Client: The target is the DUF2922 domain-containing protein from Vagococcus salmoninarum: MGTYSYKIIAMLTDGQEVSFNLESNEEIEEVTEFYRKQLAEGALSVVGSSECFVFPTDKIINLAIRNINSCRRRWGC

The starting nanobody, numbered sequentially along the chain, is: QVQLVESGGGLVQAGGSLRLSCAASGLTIRYFDLGWFRQAPGKEREFVAAISRGGSTDYADSVKGRFTISRDNSKNTQYLQMNSLKPEDTAVYYCAARRSLNDDGSLYRTYWGQGTQVTVSS

Here is the predicted structure of the unmutated complex.
């Protein structure tokens, strides 16, 4: 299985942190480039099952990408 | 507008106890999962304890049996009771409140407190 589990964490300018998990066959370098390009286009888009959330790039202080394959906690990775 | 404010930190001898409080304003904790994290100098922030909306708890192995998380929804406050403290518990302790923005659990919003110092001397 080449599947990796990542947690994507965006710190927003209003002091909020938003985060989501991503399952991918891509290594962290490719995932990082994907989000860098998305931010360069003006926003981070998170597509859920019934809604989509869009965070404009100028509202994001930073984006962190963390490999969580070795973490088993529901919260704390 | 949302604020989480920790209190109750300080200096304590090994073997002693402290009770941390985290008072929330601008949100109603009833709808949130709550948690405590800590960060010692030179280390990454680590999970300590969590309590769900439904009251289910989870603890880091290093604190099980010594620490107890609780919530009081009527006071909009969560607590961390820390017993049998050890020097390795020395850290800045942060409270957090998190809720999912969607039903498939794929997106979370988390609010963080500013932190309170706990120092355990030998």
């Amino acid at each position: 299985m080449g599947t990796y589990s990542y947690k994507i964490i965006a710190m927003l300018t209003d002091g909020q942190e938003v985060s989501f998990n991503l399952e991918s066959n891509e290594e962290i370098e490719e995932v990082t480039e994907f989000y860098r390009k998305q931010l360069a286009e003006g926003a981070l888009s998170v597509v859920g099952s019934s809604e989509c959330f869009v965070f404009p790039t100028d509202k994001i202080i930073n984006l962190a990408i963390r490999n969580i394959n070795s973490c088993r906690r529901r919260w704390g990775c | 507008q949302v604020q989480l404010v920790e209190s109750g930190g300080g200096l304590v001898q090994a073997g002693g106890s402290l009770r941390l409080s985290c008072a929330a304003s601008g949100l109603t904790i009833r709808y949130f999962d709550l948690g405590w994290f800590r960060q010692a100098p030179g280390k990454e922030r680590e999970f300590v304890a969590a309590i769900s909306r439904g009251g289910s708890t989870d603890y880091a192995d290093s604190v099980k049996g010594r620490f107890t998380i609780s919530r009081d929804n009527s006071k909009n406050t969560q607590y961390l009771q820390m017993n049998s403290l050890k020097p390795e518990d020395t850290a800045v302790y942060y409270c957090a409140a998190r809720r999912s923005l969607n039903d498939d659990g794929s997106l979370y919003r988390t609010y963080w407190g500013q932190g309170t110092q706990v120092t355990v001397s030998s």

Consultant: All structures and binding effects here are predicted rather than measured, and may be mistaken.

Client: The first trial is S106L/T110R. In the binder's CDR3 loop, Ser106 grazes target Ser19, Phe20 and Asn21, while Thr110 shares a backbone hydrogen bond with target Glu17. Is this an upgrade?

Consultant: No, a predicted downgrade, so the starting design remains the incumbent. Leu106 reaches target Val46. Arg110 keeps the backbone bond, meets target Trp75 and forms a salt bridge with Glu17, but repulsion from nearby target Lys7 may outweigh those gains.

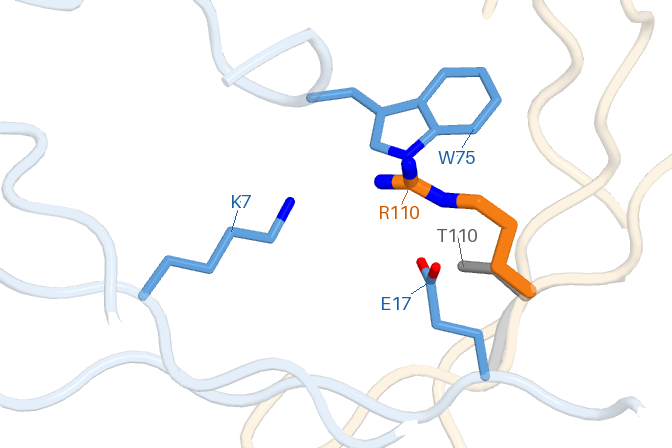
T110R beside target Lys7, Glu17 and Trp75, with the old side chain gray, the new one orange and target residues blue. Dashes in these pictures mark polar contacts in a single prediction; a bond that most other predictions lack is treated as absent in the text.

Client: Binder Asn102 and Asp103 have no steady target contacts. Does N102S/D103R make the binder less effective?

Consultant: No, far more effective in the predictions, and it becomes the incumbent. Ser102 rests against target Phe53, while Arg103 lies against target Glu51 and makes a backbone hydrogen bond to it. Replacing a negative charge with a positive one near that glutamate probably helps, though neither swap is tested alone.

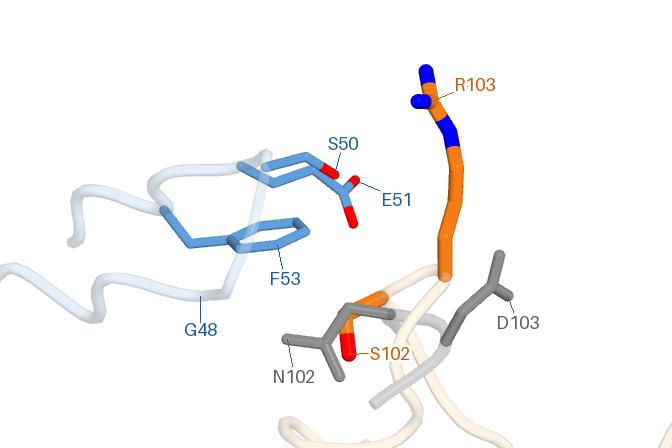
N102S/D103R with target Gly48, Ser50, Glu51 and Phe53.

Client: Binder Ser102 touches target Phe53, and binder Leu107 touches target Phe20, Phe53 and Phe55. True or false: S102M/L107Y changes binding very little.

Consultant: False; predicted binding deteriorates sharply. No reliable bound arrangement emerges, so contacts cannot explain the loss. Crowding at 102 or a hydroxyl among nonpolar rings are both possibilities.

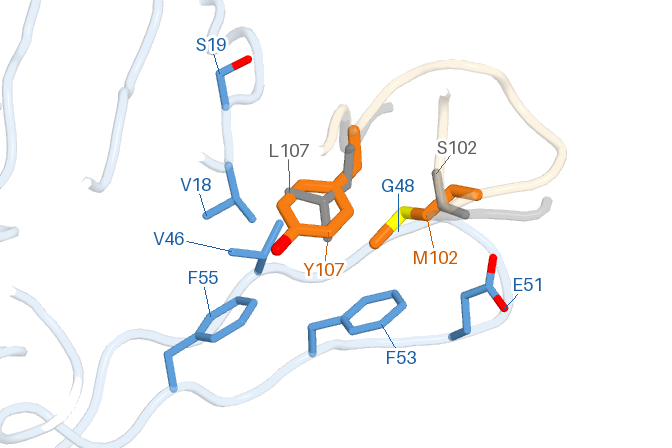
S102M/L107Y with target residues including Val46, Glu51, Phe53 and Phe55.

Client: Is F32N/L107I an upgrade? Binder Phe32, in CDR1, has no lasting contact, and Leu107 sits against those three target phenylalanines.

Consultant: Yes, a predicted upgrade, and both swaps carry forward. Asn32 still finds no partner, while Ile107 contacts target Val46 and Phe53. Its different branching may suit this hydrophobic patch, but the contacts alone don't explain the gain.

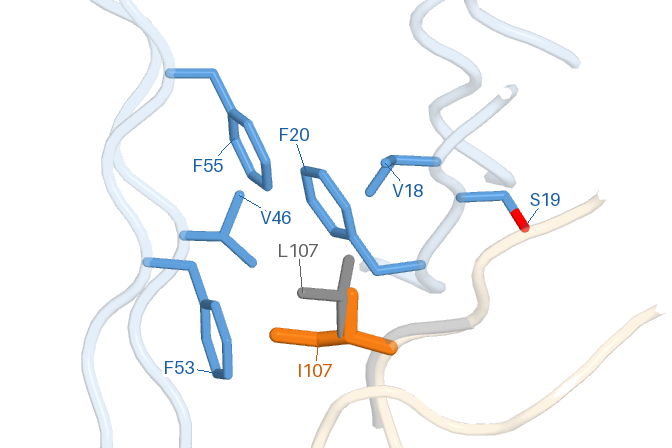
L107I with target Val18, Ser19, Phe20, Val46, Phe53 and Phe55.

Client: Binder Ser106 only brushes target Ser19, Phe20 and Asn21, and binder Tyr111 leans on target Gln16. Does S106W/Y111N weaken binding?

Consultant: No, modelled binding strengthens, making this the incumbent. Trp106 covers target Val46, Gly48 and Phe53, and Asn111 still meets Gln16. Binder Ile107 adds target Val18, Phe20 and Phe55, although binder Asp104 loses its hydrogen bonds to target Ser49. Burying more nonpolar surface plausibly repays that loss.

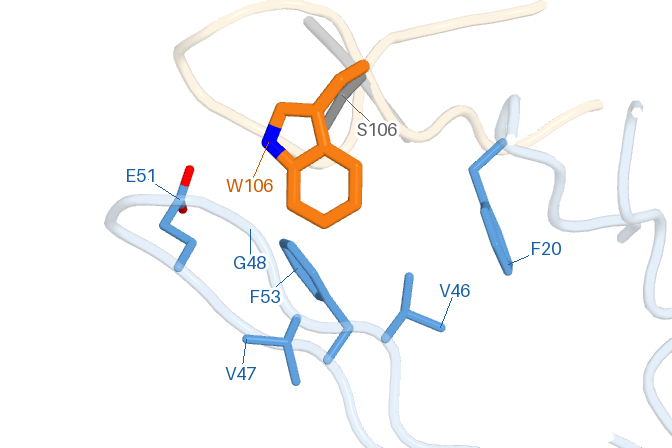
S106W with target residues including Val46, Gly48 and Phe53.

Client: Binder Leu34 skims target Trp75, and binder Thr110 pairs with the backbone of target Glu17. True or false: L34F/T110H makes little difference.

Consultant: False; computed binding deteriorates. Phe34 remains marginal. His110 keeps the pairing, presses against Glu17 and Trp75, and hydrogen-bonds to target Ser19. These added contacts leave the decline unexplained.

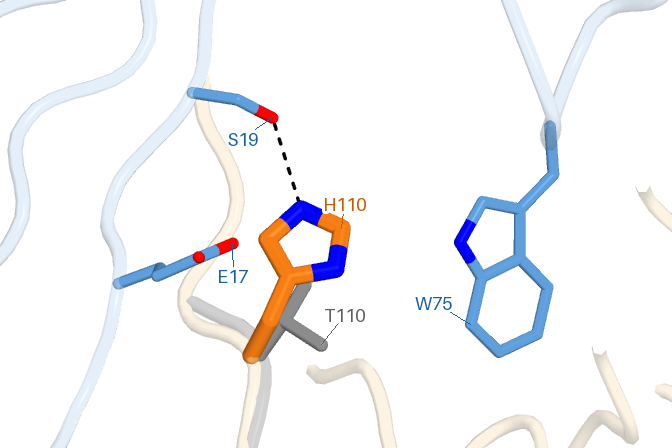
T110H with target Glu17, Ser19 and Trp75.

Client: Is S102Y/R103S an upgrade? In the incumbent, Ser102 touches target Phe53, and Arg103 holds target Glu51 through a salt bridge and a backbone hydrogen bond.

Consultant: No, a large predicted downgrade. Tyr102 meets Glu51 and Phe53, but Ser103 has no steady partner. Binder Tyr59 also loses its bond to target Arg73, and binder Ile107 leaves target Phe55. Extra bulk and a lost anchor may together displace the loop.

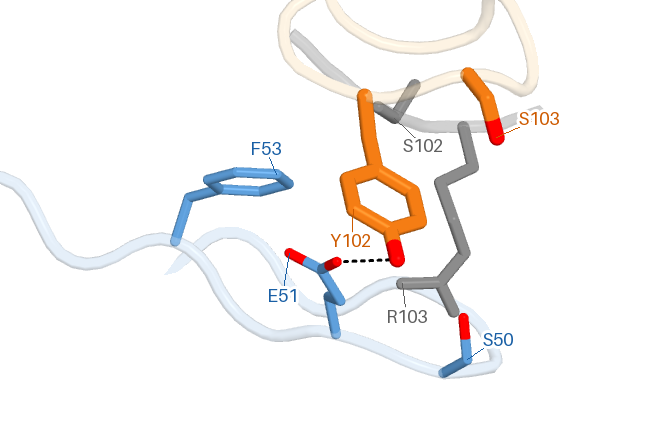
S102Y/R103S with target Ser50, Glu51 and Phe53.

Client: Binder Tyr59, in CDR2, makes a backbone hydrogen bond to target Arg73, and binder Ala97 grazes target Trp75. Does Y59L/A97S render the binder less effective?

Consultant: No; it is predicted to be about equally effective, so the incumbent stays. Leu59 only brushes Arg73, Ser97 still grazes Trp75, and binder Ala50 gains contact with that ring. The bond at 59 seems dispensable here.

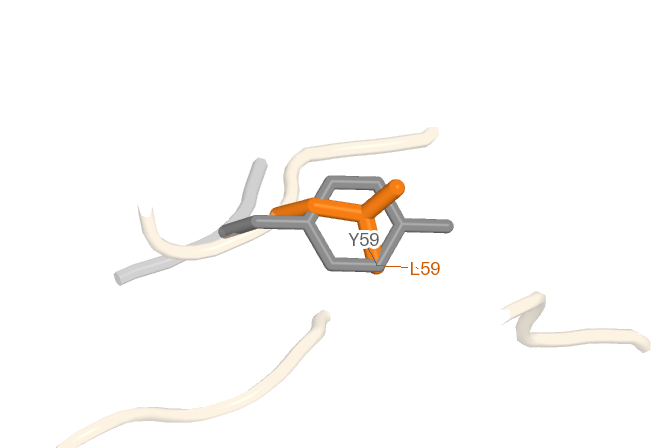
Y59L, with no target residue near enough to be drawn.

Client: Binder Ser102 rests on target Phe53, and binder Asn111 on target Gln16. True or false: S102T/N111D leaves binding much the same.

Consultant: False; predicted binding declines. Thr102 touches target Glu51 as well as Phe53, while Asp111 nearly loses Gln16. Binder Arg103 loses its backbone bond to Glu51, and binder Leu101 leaves target Val18. Even an added methyl may shift the loop, though the new charge could also matter.

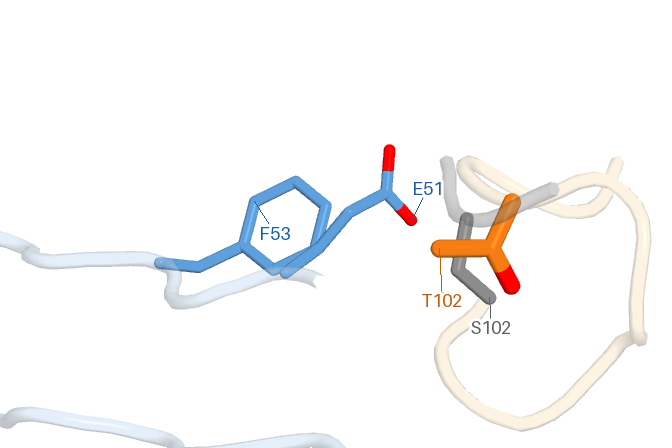
S102T with target Glu51 and Phe53.

Client: Binder Arg103 forms its salt bridge with target Glu51, and binder Trp106 covers target Val46, Gly48 and Phe53. Is R103E/W106F an upgrade?

Consultant: No, more of a sidegrade in the predictions, and it isn't kept. Glu103 retains the backbone bond to Glu51 despite their like charges. Phe106 covers the same patch plus target Val47 and Glu51. Either the salt bridge matters little or the phenylalanine compensates.

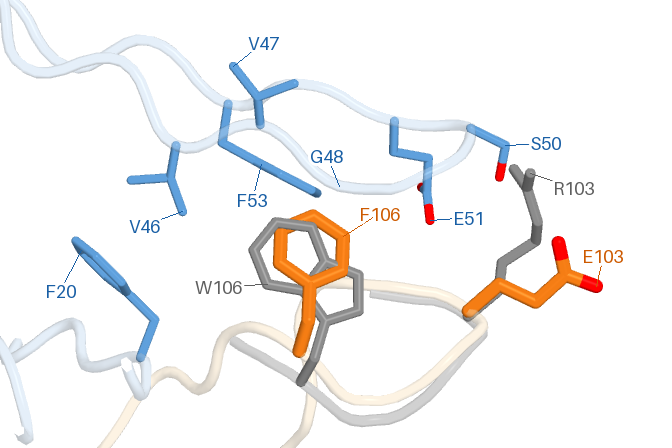
R103E/W106F with target residues including Val46, Val47, Glu51 and Phe53.

Client: Binder Arg98 lies against target Trp75, and binder Ile107 against target Val18, Phe20, Val46, Phe53 and Phe55. Does R98V/I107F impair binding?

Consultant: No; expected binding is about equal, and the incumbent holds. Val98 still meets Trp75, while Phe107 keeps the whole patch and adds target Ser19. The patch apparently has room for a nonpolar ring.

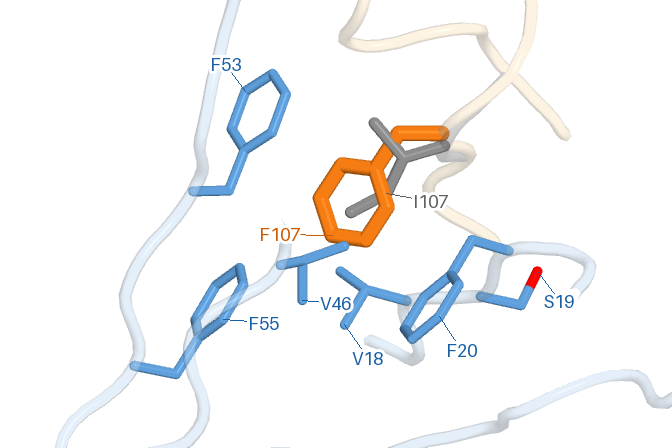
I107F with target Val18, Ser19, Phe20, Val46, Phe53 and Phe55.

Client: Binder Arg103 grips target Glu51, and binder Thr110 pairs with target Glu17. True or false: R103Y/T110V changes binding very little.

Consultant: False; modelled binding worsens. Both backbone bonds survive, and Tyr103 lies against Glu51 without a salt bridge. Valine is close to threonine in shape, so the missing hydroxyl or the change at 103 may be responsible.

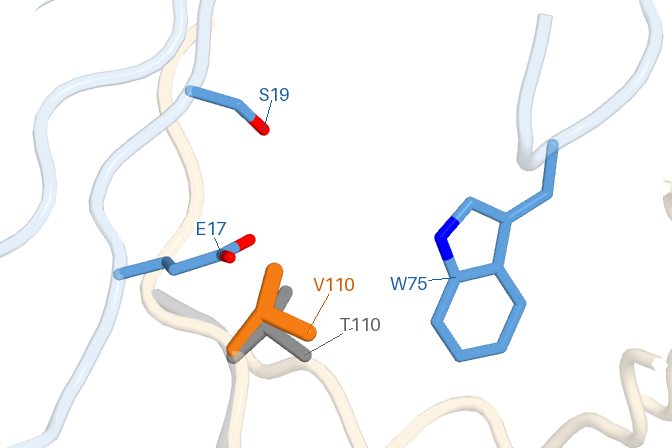
T110V with target Glu17, Ser19 and Trp75.

Client: Is D33N/T110L an upgrade? Binder Asp33 contacts target Trp75, and binder Thr110 has its backbone bond to target Glu17.

Consultant: No, a predicted downgrade. Leu110 keeps that bond and presses against Glu17 and Trp75, but Asn33 hardly reaches the ring. Target Arg73 loses its salt bridge with binder Asp58 and its bond to binder Tyr59, suggesting that this target loop sits less well.

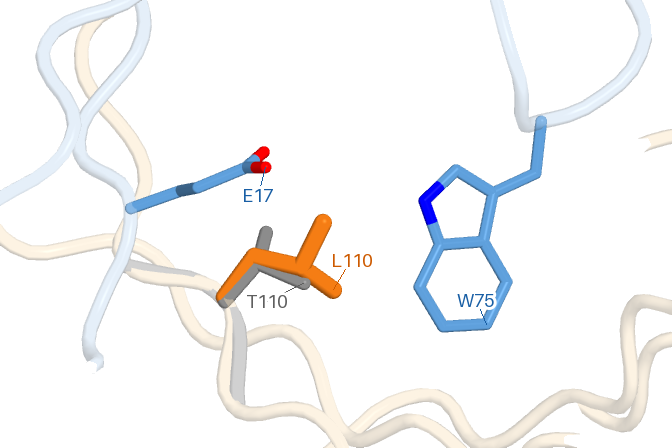
T110L with target Glu17 and Trp75.

Client: Binder Arg98 flanks target Trp75, and binder Arg109 lies along target Gln16 and hydrogen-bonds to it. Does R98Y/R109T make the binder less effective?

Consultant: Yes, less effective by prediction. Tyr98 keeps contact with Trp75, but Thr109 loses the Gln16 bond. Binder Phe37 and Ala96 also part from Trp75. New bonds from binder Asp33 to target Arg74 and Trp75 apparently fail to compensate.

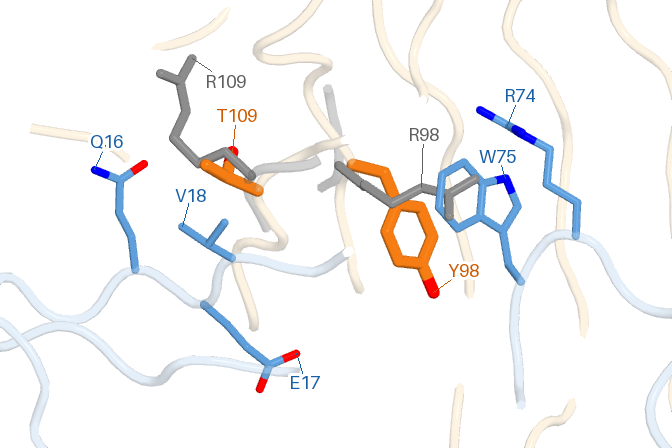
R98Y/R109T with target Gln16, Glu17, Val18, Arg74 and Trp75.

Client: Binder Ala97 skims target Trp75, and binder Arg98 rests against it. True or false: A97E/R98N has little effect.

Consultant: False; computed binding deteriorates. Glu97 has no stable contact, while Asn98 still meets Trp75. Binder Asp33 trades that ring for target Arg74, and binder Phe47 shifts from target Arg73 to Arg72 and Trp75. This rearrangement may fit less well.

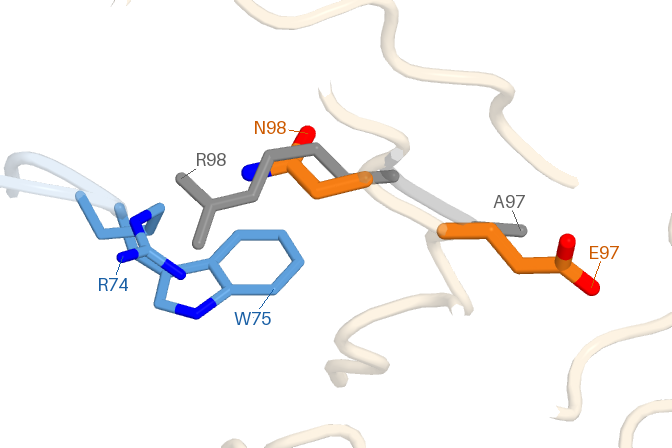
A97E/R98N with target Arg74 and Trp75.

Client: Binder Ser102 touches target Phe53, and binder Trp106 spans target Val46, Gly48 and Phe53. Is S102H/W106F an upgrade?

Consultant: No, a predicted downgrade. Phe106 keeps those contacts and His102 meets target Glu51 and Phe53, but binder Arg103 loses its backbone bond and close fit to Glu51. Since W106F was tolerated alongside R103E, crowding at 102 is the likelier cause.

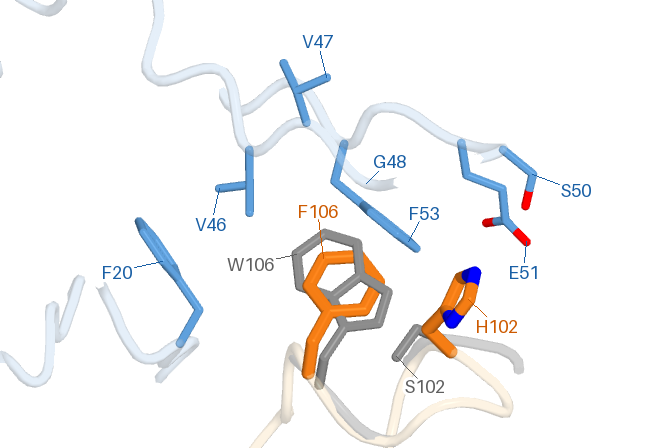
S102H/W106F with target residues including Val46, Gly48, Glu51 and Phe53.

Client: Which design is best overall?

Consultant: The incumbent carrying F32N/N102S/D103R/S106W/L107I/Y111N, predicted to bind far better than the start: QVQLVESGGGLVQAGGSLRLSCAASGLTIRYNDLGWFRQAPGKEREFVAAISRGGSTDYADSVKGRFTISRDNSKNTQYLQMNSLKPEDTAVYYCAARRSLSRDGWIYRTNWGQGTQVTVSS

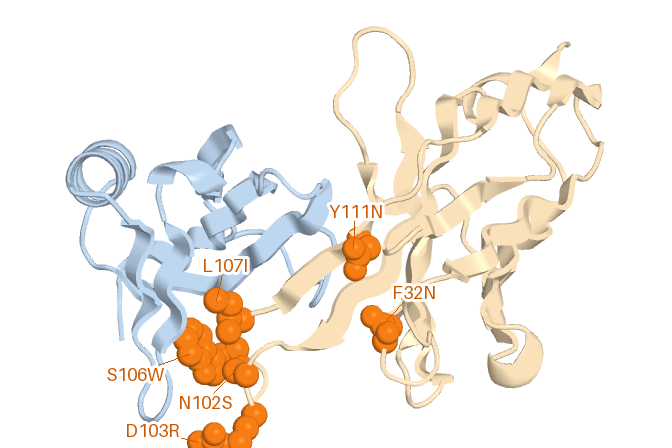
The final complex, with the target pale blue, the binder pale orange and side chains that differ from the start as orange spheres.

Client: What does this target want from a binder?

Consultant: The predictions favor a CDR3 that covers the target's hydrophobic patch of Val18, Phe20, Val46, Phe53 and Phe55. That suggests an aromatic residue at binder 106 and a nonpolar one, such as isoleucine or phenylalanine, at 107. They also favor a small serine at binder 102 and a backbone bond from 103 to target Glu51, where arginine adds a salt bridge that may be optional.

Binder Tyr108 and Thr110 pair backbones with target Ser19 and Glu17, while binder Arg109 and Trp112 hydrogen-bond to target Gln16 and Glu17. Binder Asp33, Phe37, Ala96 and Arg98 surround target Trp75, and binder Phe47 and the acidic Asp58 hold target Arg73.

The predictions discourage enlarging binder Ser102, replacing Thr110, or giving up the hydrogen bond from Arg109. Because swaps came in pairs, each of these preferences is an inference. Extra contacts alone are a poor guide, as several designs gain them while predicted binding falls.